The target is the archaeal ParE toxin of the type II toxin-antitoxin system parDE.

Target sequence: MSYALIFDQKALKFLESLPKELRERILEKAAAAKHNPIHFFERLEKRSDYKLRVGDYRVIADINHALKRIEVTLIDHRKKVYKKLPKEK

Starting antibody Fv, numbered sequentially along each chain: VH: EVQLVESGGGLVKPGGSLRLSCAASGFSFNVYAMHWVRQAPGKGLEWVSSINDEGDSTYYADSVKGRFTISRDNSGNSLFLQMNSLRVEDTAVYYCARENLIPYTGGSYYFLDNWGQGTLVTVSS VL: QSVLTQTPSASGTPGQRVTISCSGSRSNIGSQPAYWFQQFPGAAPQLLIYRNNKRNSGVPARFSGSKSDTSASLAISGLRSEDEAHYYCAAYDDSLNGSVFGGGTKVTVL

Structure prediction before any mutation:
Amino acid sequence: MSYALIFDQKALKFLESLPKELRERILEKAAAAKHNPIHFFERLEKRSDYKLRVGDYRVIADINHALKRIEVTLIDHRKKVYKKLPKEK
Amino acid sequence: EVQLVESGGGLVKPGGSLRLSCAASGFSFNVYAMHWVRQAPGKGLEWVSSINDEGDSTYYADSVKGRFTISRDNSGNSLFLQMNSLRVEDTAVYYCARENLIPYTGGSYYFLDNWGQGTLVTVSS
Amino acid sequence: QSVLTQTPSASGTPGQRVTISCSGSRSNIGSQPAYWFQQFPGAAPQLLIYRNNKRNSGVPARFSGSKSDTSASLAISGLRSEDEAHYYCAAYDDSLNGSVFGGGTKVTVL
């Protein structure tokens, strides 16, 4: 059972700023994760959202298992991404 | 490098059947929706059919509904089109095409970003 | 039998600007982004423009796209002999759950 994969506008803008090869690598791994999100996504410490690792990049998502939805809220380099997380999640 | 290679075209009489194949390489085939698009000789492009990445949602142009069946084998990186009850107007070059992975913002964005070379199907008495 | 309407031909001399129009409806171009293909004789179509006005990788800046209401437009500025090809517009159509195409415009370089 595949999850719906949705990107918010902030994540899409970041993807569009990347070289095509890197963008496709991130997108392909995120798309693969929708078939088995428990295998690919790790829960963030002290938070309710999740991360997916793609090389030096991190894909941050809200996952609703009951609705079978993955909502990507942020994508950035591993050195930057955690500073950009909202405090409340 | 993304490659899509169609095969299985040929000459067939009206009412006959053919099965087209498309071999994919250079990308993660199992995460892309895939399409068949055809082009009659000297004519424009006509969308034929699509299938989602898992193969559990399929769509067809009205002109082929009930006669054509799209399918895929993700472990074999292959897309298929089973064509039954062929008609002269089905004569065309058939292309397989890859749908992009860029999701939409507030709406649906889609386009076919890579195409194969095509395979010719001729339906003639 | 194309769902989107294009003029069948357009021409210009080298250096001129050529504009190709594509007319659709609310179920396609009116609600969905347009995209464009270039097709040389004997070859497969190649993506040229997506999301109305974004050039695919490697496409020269002299190609530009736009959309207004239910119509899309492709412009080629600084026309070159290698631009002689067929050009197709396309969009997703909500009512058909699939892609629809224009009939194509043959661009001739004089």

None of these binders was made or tested, so all structures and binding effects are computed predictions.

Problem: What does heavy-chain V31Y, in CDR-H1, do to the starting design?

Solution: The candidate is predicted to bind far worse. The valine rests against target E28, A31 and A32, whereas with tyrosine no reliable complex emerges. The ring is probably too large for this close approach to a target helix, and the starting design stays.

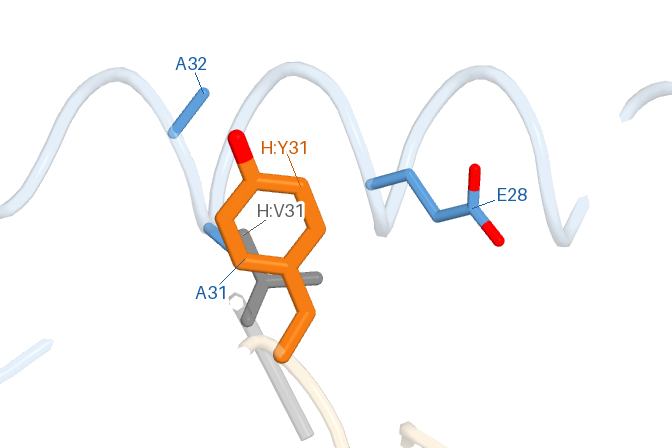
Heavy-chain V31Y is shown near target E28, A31 and A32, with the old side chain gray, the new one orange and the target residues blue. In every panel, a dashed line is a polar contact in that particular model; the text counts only contacts that most of the models share.

Problem: How does heavy-chain L101N + light-chain N56D, in CDR-H3 and CDR-L2, compare with the start?

Solution: It is predicted to bind far better and becomes the best design so far. Light-chain N56 only grazes target K20, while the aspartate forms a salt bridge with it. Heavy-chain N101 gives up the leucine's packing against target L27 and E28. Nearby, heavy-chain P103 trades packing on target F7 for a backbone-to-backbone hydrogen bond, heavy-chain T105 also bonds to that backbone, and heavy-chain Y104 settles against target L12. Removing the leucine may let the loop align with the target strand, but neither swap can be credited alone.

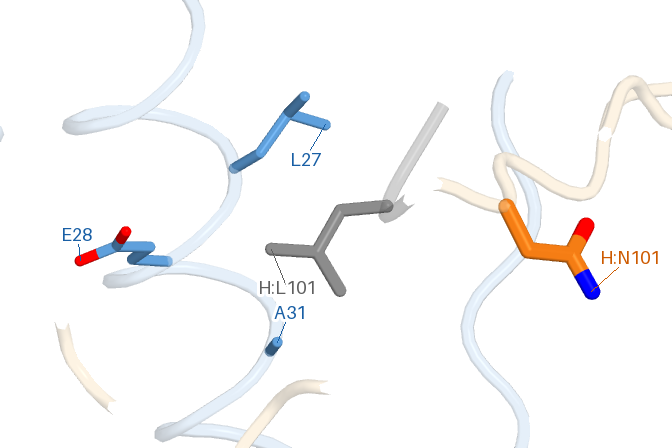
Heavy-chain L101N is shown with target L27, E28 and A31.

Problem: With both swaps carried forward, what follows from heavy-chain Y32M + R98E, in CDR-H1 and CDR-H3?

Solution: Predicted binding is far worse, and the candidate has no dependable placement on the target. Heavy-chain Y32 normally lies against target E28 and hydrogen-bonds to it, while heavy-chain R98 pairs with target E24. Methionine lacks the hydroxyl, and glutamate would set acid against acid, so either could be responsible.

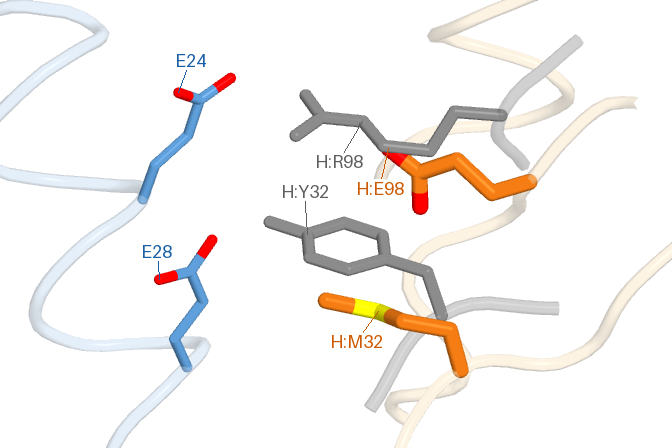
Heavy-chain Y32M + R98E is shown with target E24 and E28.

Problem: How does heavy-chain Y32L + D53E, in CDR-H1 and CDR-H2, fare?

Solution: This pair is predicted to bind far worse, with no trustworthy bound structure. Leucine cannot supply the tyrosine's hydrogen bond to target E28. Glutamate keeps the charge with which heavy-chain D53 bridges to target K34, but reaches farther. Loss of the tyrosine, shared with the previous candidate, is a plausible but unproven cause.

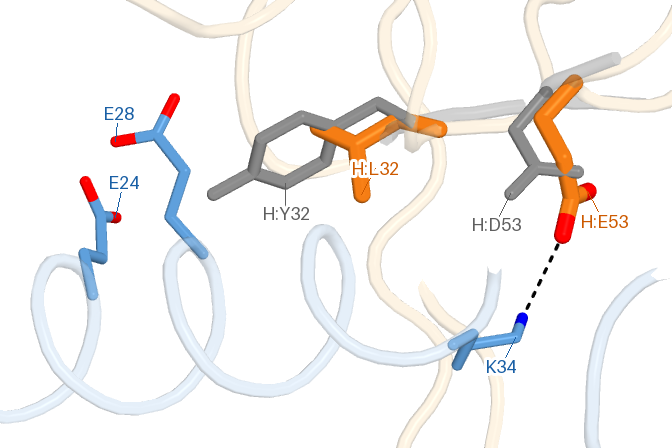
Heavy-chain Y32L + D53E is shown with target E24, E28 and K34.

Problem: What is the effect of heavy-chain S28A + light-chain R51L, in CDR-H1 and CDR-L2?

Solution: The candidate is predicted to bind far worse, and its position on the target is uncertain. The serine nestles against target E28 and hydrogen-bonds to it, and the arginine forms a salt bridge with target E16. Nonpolar replacements would deprive both acids of a polar partner at once, which may explain the drop.

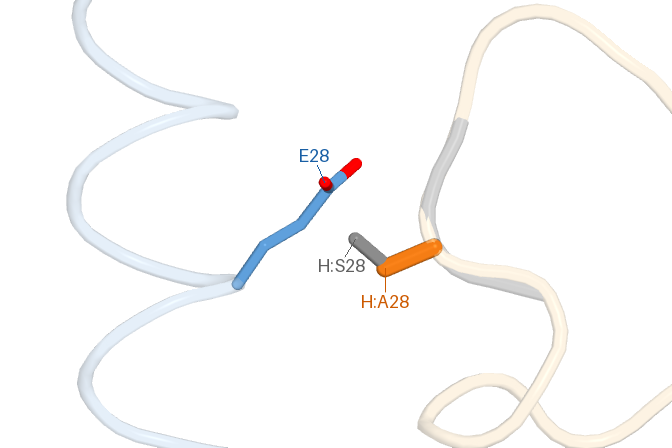
Heavy-chain S28A, laid onto the earlier design's pose, is shown with target E28.

Problem: What happens with heavy-chain F27K + I102M, in CDR-H1 and CDR-H3?

Solution: Binding is predicted to be far worse, without a convincing complex to inspect. Heavy-chain F27 only brushes target E28, but heavy-chain I102 sits on a hydrophobic patch of target F7, L12 and L27. Flexible methionine might fit that patch less well, or lysine might unsettle CDR-H1.

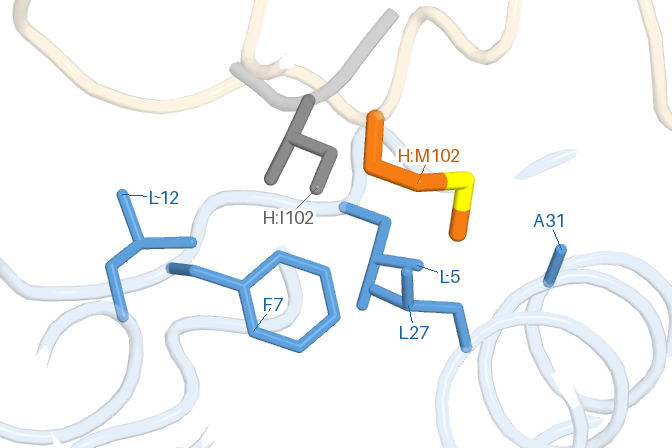
Heavy-chain I102M is shown with target L5, F7, L12, L27 and A31.

Problem: How does heavy-chain P103Q + S108T, both in CDR-H3, compare with the best design so far?

Solution: It is predicted to bind better, and both swaps are kept. The glutamine preserves the proline's backbone hydrogen bond with target F7 and adds packing against target I6 on the same strand. Heavy-chain T105 gains contact with target D8 while losing a hydrogen bond to target Q9. Neither residue at heavy-chain 108 touches the target consistently, so the glutamine's longer reach is the likelier explanation, though it is not isolated.

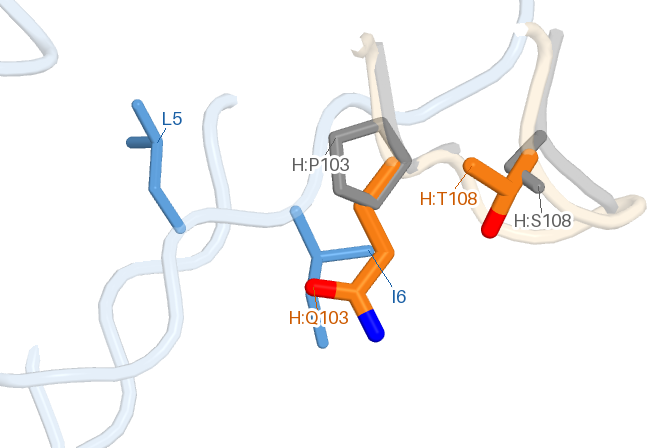
Heavy-chain P103Q + S108T is shown with target L5 and I6.

Problem: What does heavy-chain V31I + D53Q, in CDR-H1 and CDR-H2, do?

Solution: The candidate is predicted to bind worse. Isoleucine keeps the valine's contact with target E28 but loses target A31 and A32, and glutamine loses the aspartate's faint contact with target K34 and H35. Heavy-chain E54 also lets go of target H35, and heavy-chain S28 loses its backbone hydrogen bond to target E28. Extra bulk may be nudging both loops off the helix.

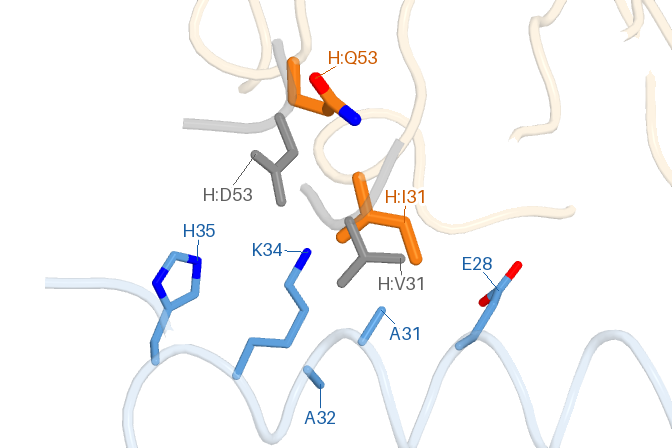
Heavy-chain V31I + D53Q is shown with target E28, A31, A32, K34 and H35.

Problem: How does heavy-chain Y104L + light-chain K54H, in CDR-H3 and CDR-L2, fare?

Solution: Far worse binding is predicted. Leucine still meets target F7 and L12 but misses target Q9, which the tyrosine reaches. Heavy-chain T105 loses its backbone bond with target F7 and its contact with target D8, and heavy-chain I102 shifts from target L27 to L12. Light-chain 54 skims target E16 either way, suggesting that the main harm comes from losing a ring that seats CDR-H3.

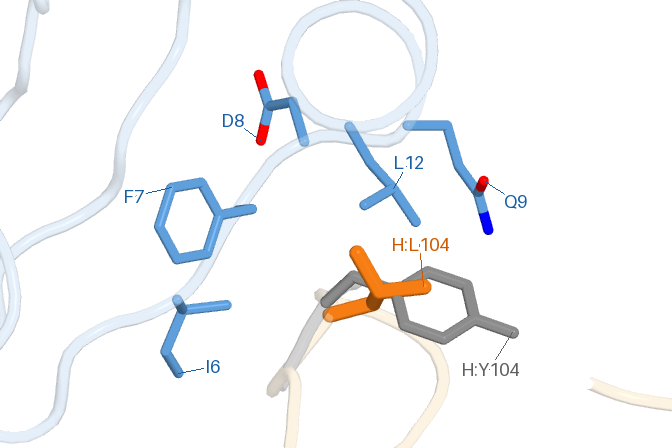
Heavy-chain Y104L is shown with target I6, F7, D8, Q9 and L12.

Problem: What is the effect of heavy-chain N101K, in CDR-H3?

Solution: The lysine version is predicted to bind better and becomes the best design so far. Neither asparagine nor lysine holds a lasting contact with the target, so the contacts do not explain the gain.

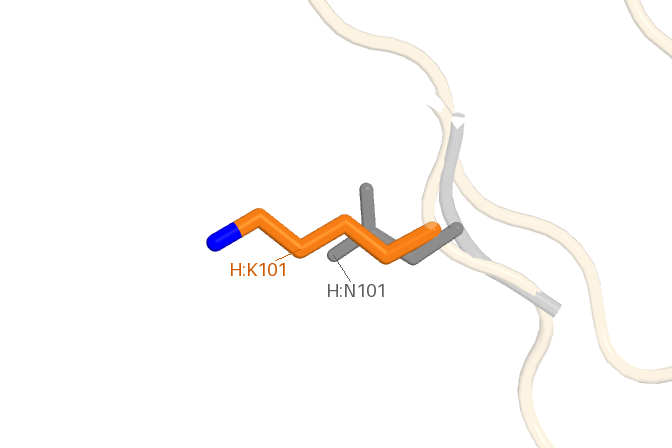
Heavy-chain N101K is shown with no target residue close enough to draw.

Problem: What follows from heavy-chain E99V + K101N, both in CDR-H3?

Solution: This candidate is predicted to bind worse. Neither position engages the target steadily before or after, although heavy-chain Y109 loses its hydrogen bond to target E16. Undoing the favorable lysine swap probably contributes, and the valine's own effect is unclear.

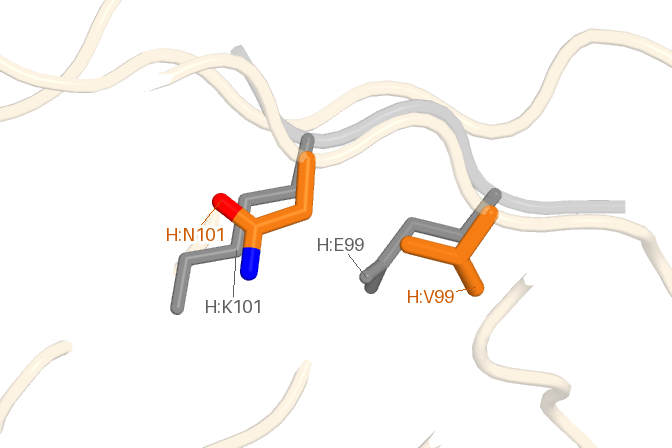
Heavy-chain E99V + K101N is shown with no target residue close enough to draw.

Problem: What happens with heavy-chain V31R + G106L, in CDR-H1 and CDR-H3?

Solution: The pair is predicted to bind far worse. Leucine leans on target Q9, which the glycine hardly reaches, but of the valine's partners the arginine keeps only target A32. Heavy-chain S28 loosens its hold on target E28, and heavy-chain E54 loses its hydrogen bond to target H35. As with tyrosine and isoleucine, a residue larger than valine at heavy-chain 31 seems to fit poorly, though the lost glycine may also matter.

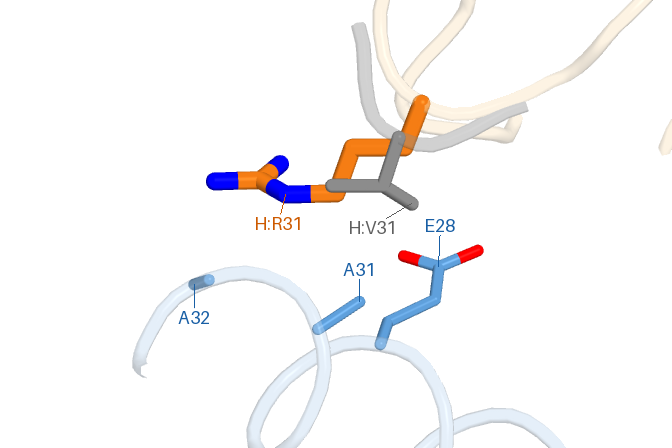
Heavy-chain V31R is shown with target E28, A31 and A32.

Problem: How does heavy-chain F27L, in CDR-H1, compare with the best design so far?

Solution: Predicted binding is about the same, and the swap is not kept. Both side chains make only glancing contact with target E28, so the aromatic ring appears dispensable when another hydrophobic group takes its place.

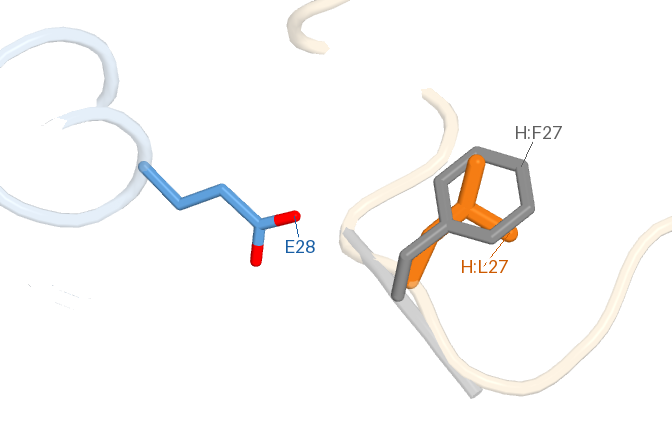
Heavy-chain F27L is shown with target E28.

Problem: What does light-chain R51H + K54H, both in CDR-L2, do?

Solution: It is predicted to bind about as well and is not carried forward. The salt bridge from light-chain R51 to target E16 disappears, while light-chain 54 remains marginal. Heavy-chain Q103 loses target I6, but heavy-chain I102, T105 and Y109 gain contacts with target F7, Q9 and E16, respectively. These gains may offset the missing bridge.

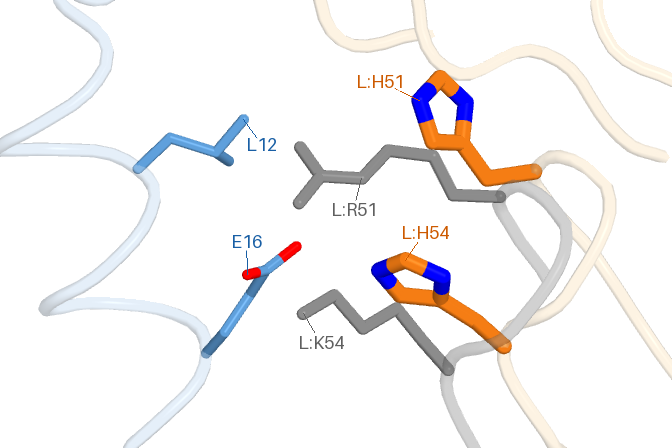
Light-chain R51H + K54H is shown with target L12 and E16.

Problem: How does heavy-chain D53N + Y104L, in CDR-H2 and CDR-H3, fare?

Solution: The candidate is predicted to bind far worse and cannot be placed reliably on the target. The aspartate scarcely meets target K34, whereas the tyrosine covers target F7, Q9 and L12. Both candidates carrying heavy-chain Y104L fall sharply, which points to the ring, although each includes another swap.

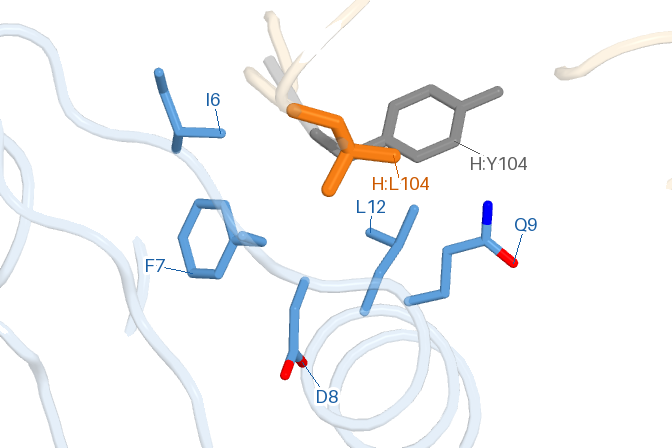
Heavy-chain Y104L, laid onto the earlier design's pose, is shown with target I6, F7, D8, Q9 and L12.

Problem: What is the effect of heavy-chain Y109R + light-chain S57L, in CDR-H3 and CDR-L2?

Solution: Binding is predicted to be far worse. Arginine turns the tyrosine's hydrogen bond with target E16 into a salt bridge, but brings its positive charge close to target R23. Leucine loses the serine's contact with target K20, and light-chain D56 loses its bridge to that lysine. Heavy-chain Q103 and T105 also lose packing on target I6 and D8. Repulsion and these losses apparently outweigh new contacts made by heavy-chain D53 and I102.

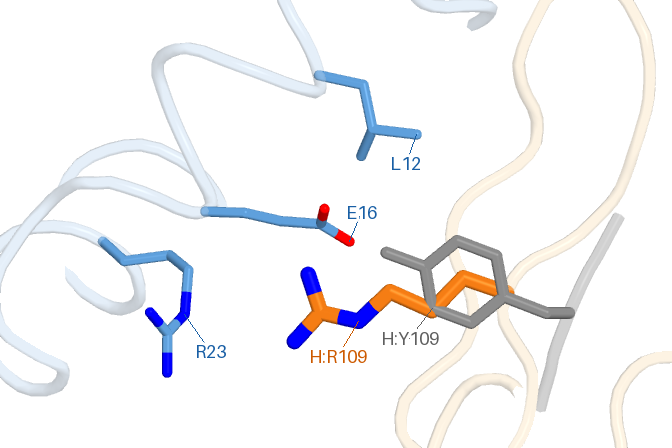
Heavy-chain Y109R is shown with target L12, E16 and R23.

Problem: What happens with light-chain K54R, in CDR-L2?

Solution: Predicted binding is essentially unchanged, so the lysine stays. Arginine converts a fleeting contact with target E16 into packing and a salt bridge. That acid already has light-chain R51 and heavy-chain Y109 as partners, so another may add little.

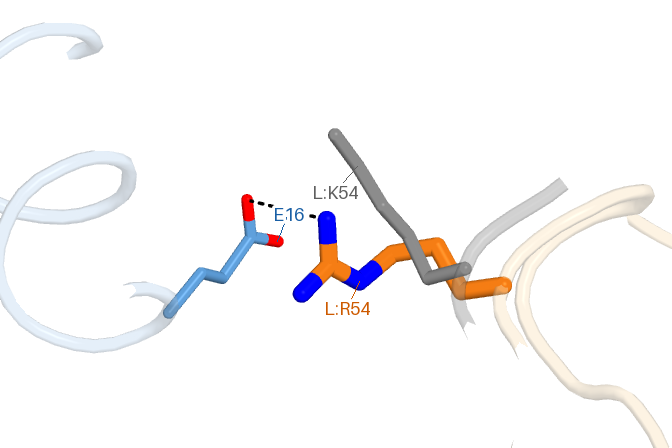
Light-chain K54R is shown with target E16.

Problem: What follows from heavy-chain Y109I + light-chain S57G, in CDR-H3 and CDR-L2?

Solution: The candidate is predicted to bind about equally well and is not adopted. Isoleucine exchanges the hydrogen bond to target E16 for hydrophobic contact with target L12, and glycine gives up the serine's contact with target K20. Heavy-chain I102 picks up target F7, and heavy-chain T105 bonds to the backbone of target Q9, so gains and losses plausibly balance.

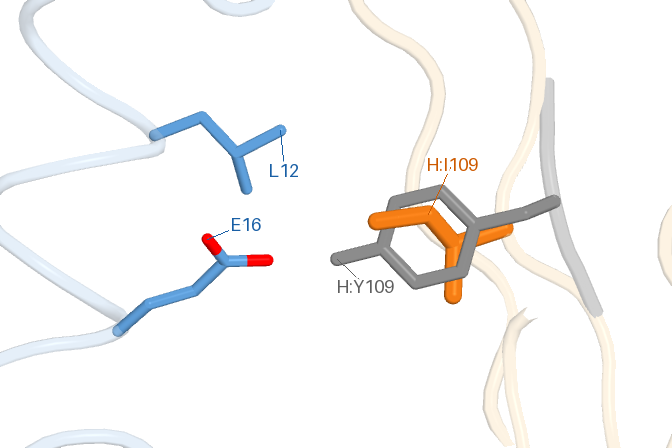
Heavy-chain Y109I is shown with target L12 and E16.

The best design overall carries heavy-chain L101K + P103Q + S108T and light-chain N56D. It is predicted to bind far better than the start, and its interface is modelled with confidence.

Final sequence: VH: EVQLVESGGGLVKPGGSLRLSCAASGFSFNVYAMHWVRQAPGKGLEWVSSINDEGDSTYYADSVKGRFTISRDNSGNSLFLQMNSLRVEDTAVYYCARENKIQYTGGTYYFLDNWGQGTLVTVSS VL: QSVLTQTPSASGTPGQRVTISCSGSRSNIGSQPAYWFQQFPGAAPQLLIYRNNKRDSGVPARFSGSKSDTSASLAISGLRSEDEAHYYCAAYDDSLNGSVFGGGTKVTVL

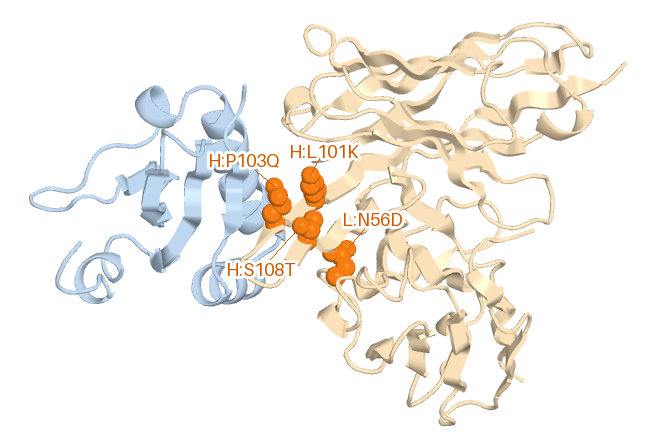
The whole final complex is shown with the target pale blue, the binder pale orange and the side chains that differ from the start as orange spheres.

Against this target, the predictions favor a CDR-H3 whose backbone pairs with target F7 through heavy-chain 103 and 105. Around that pairing, they favor heavy-chain Q103 reaching target I6, hydrophobic heavy-chain I102 on target L27, and aromatic heavy-chain Y104 across target F7, Q9 and L12. Lysine is preferred at heavy-chain 101, for reasons the contacts do not reveal.

Along the target's helices, they favor a compact valine at heavy-chain 31, hydroxyl-bearing heavy-chain S28 and Y32 at target E28, and heavy-chain E54 at target H35. Opposite charges pair heavy-chain R98 with target E24 and light-chain D56 with target K20. Target E16 is more forgiving, since a salt bridge there can be lost or added with little predicted change.

The predictions argue against enlarging heavy-chain 31. On the less certain evidence of paired swaps, they also argue against removing the tyrosines at heavy-chain 32 and 104, stripping polar partners from target E28 or K20, and introducing like charges beside target E24 or R23.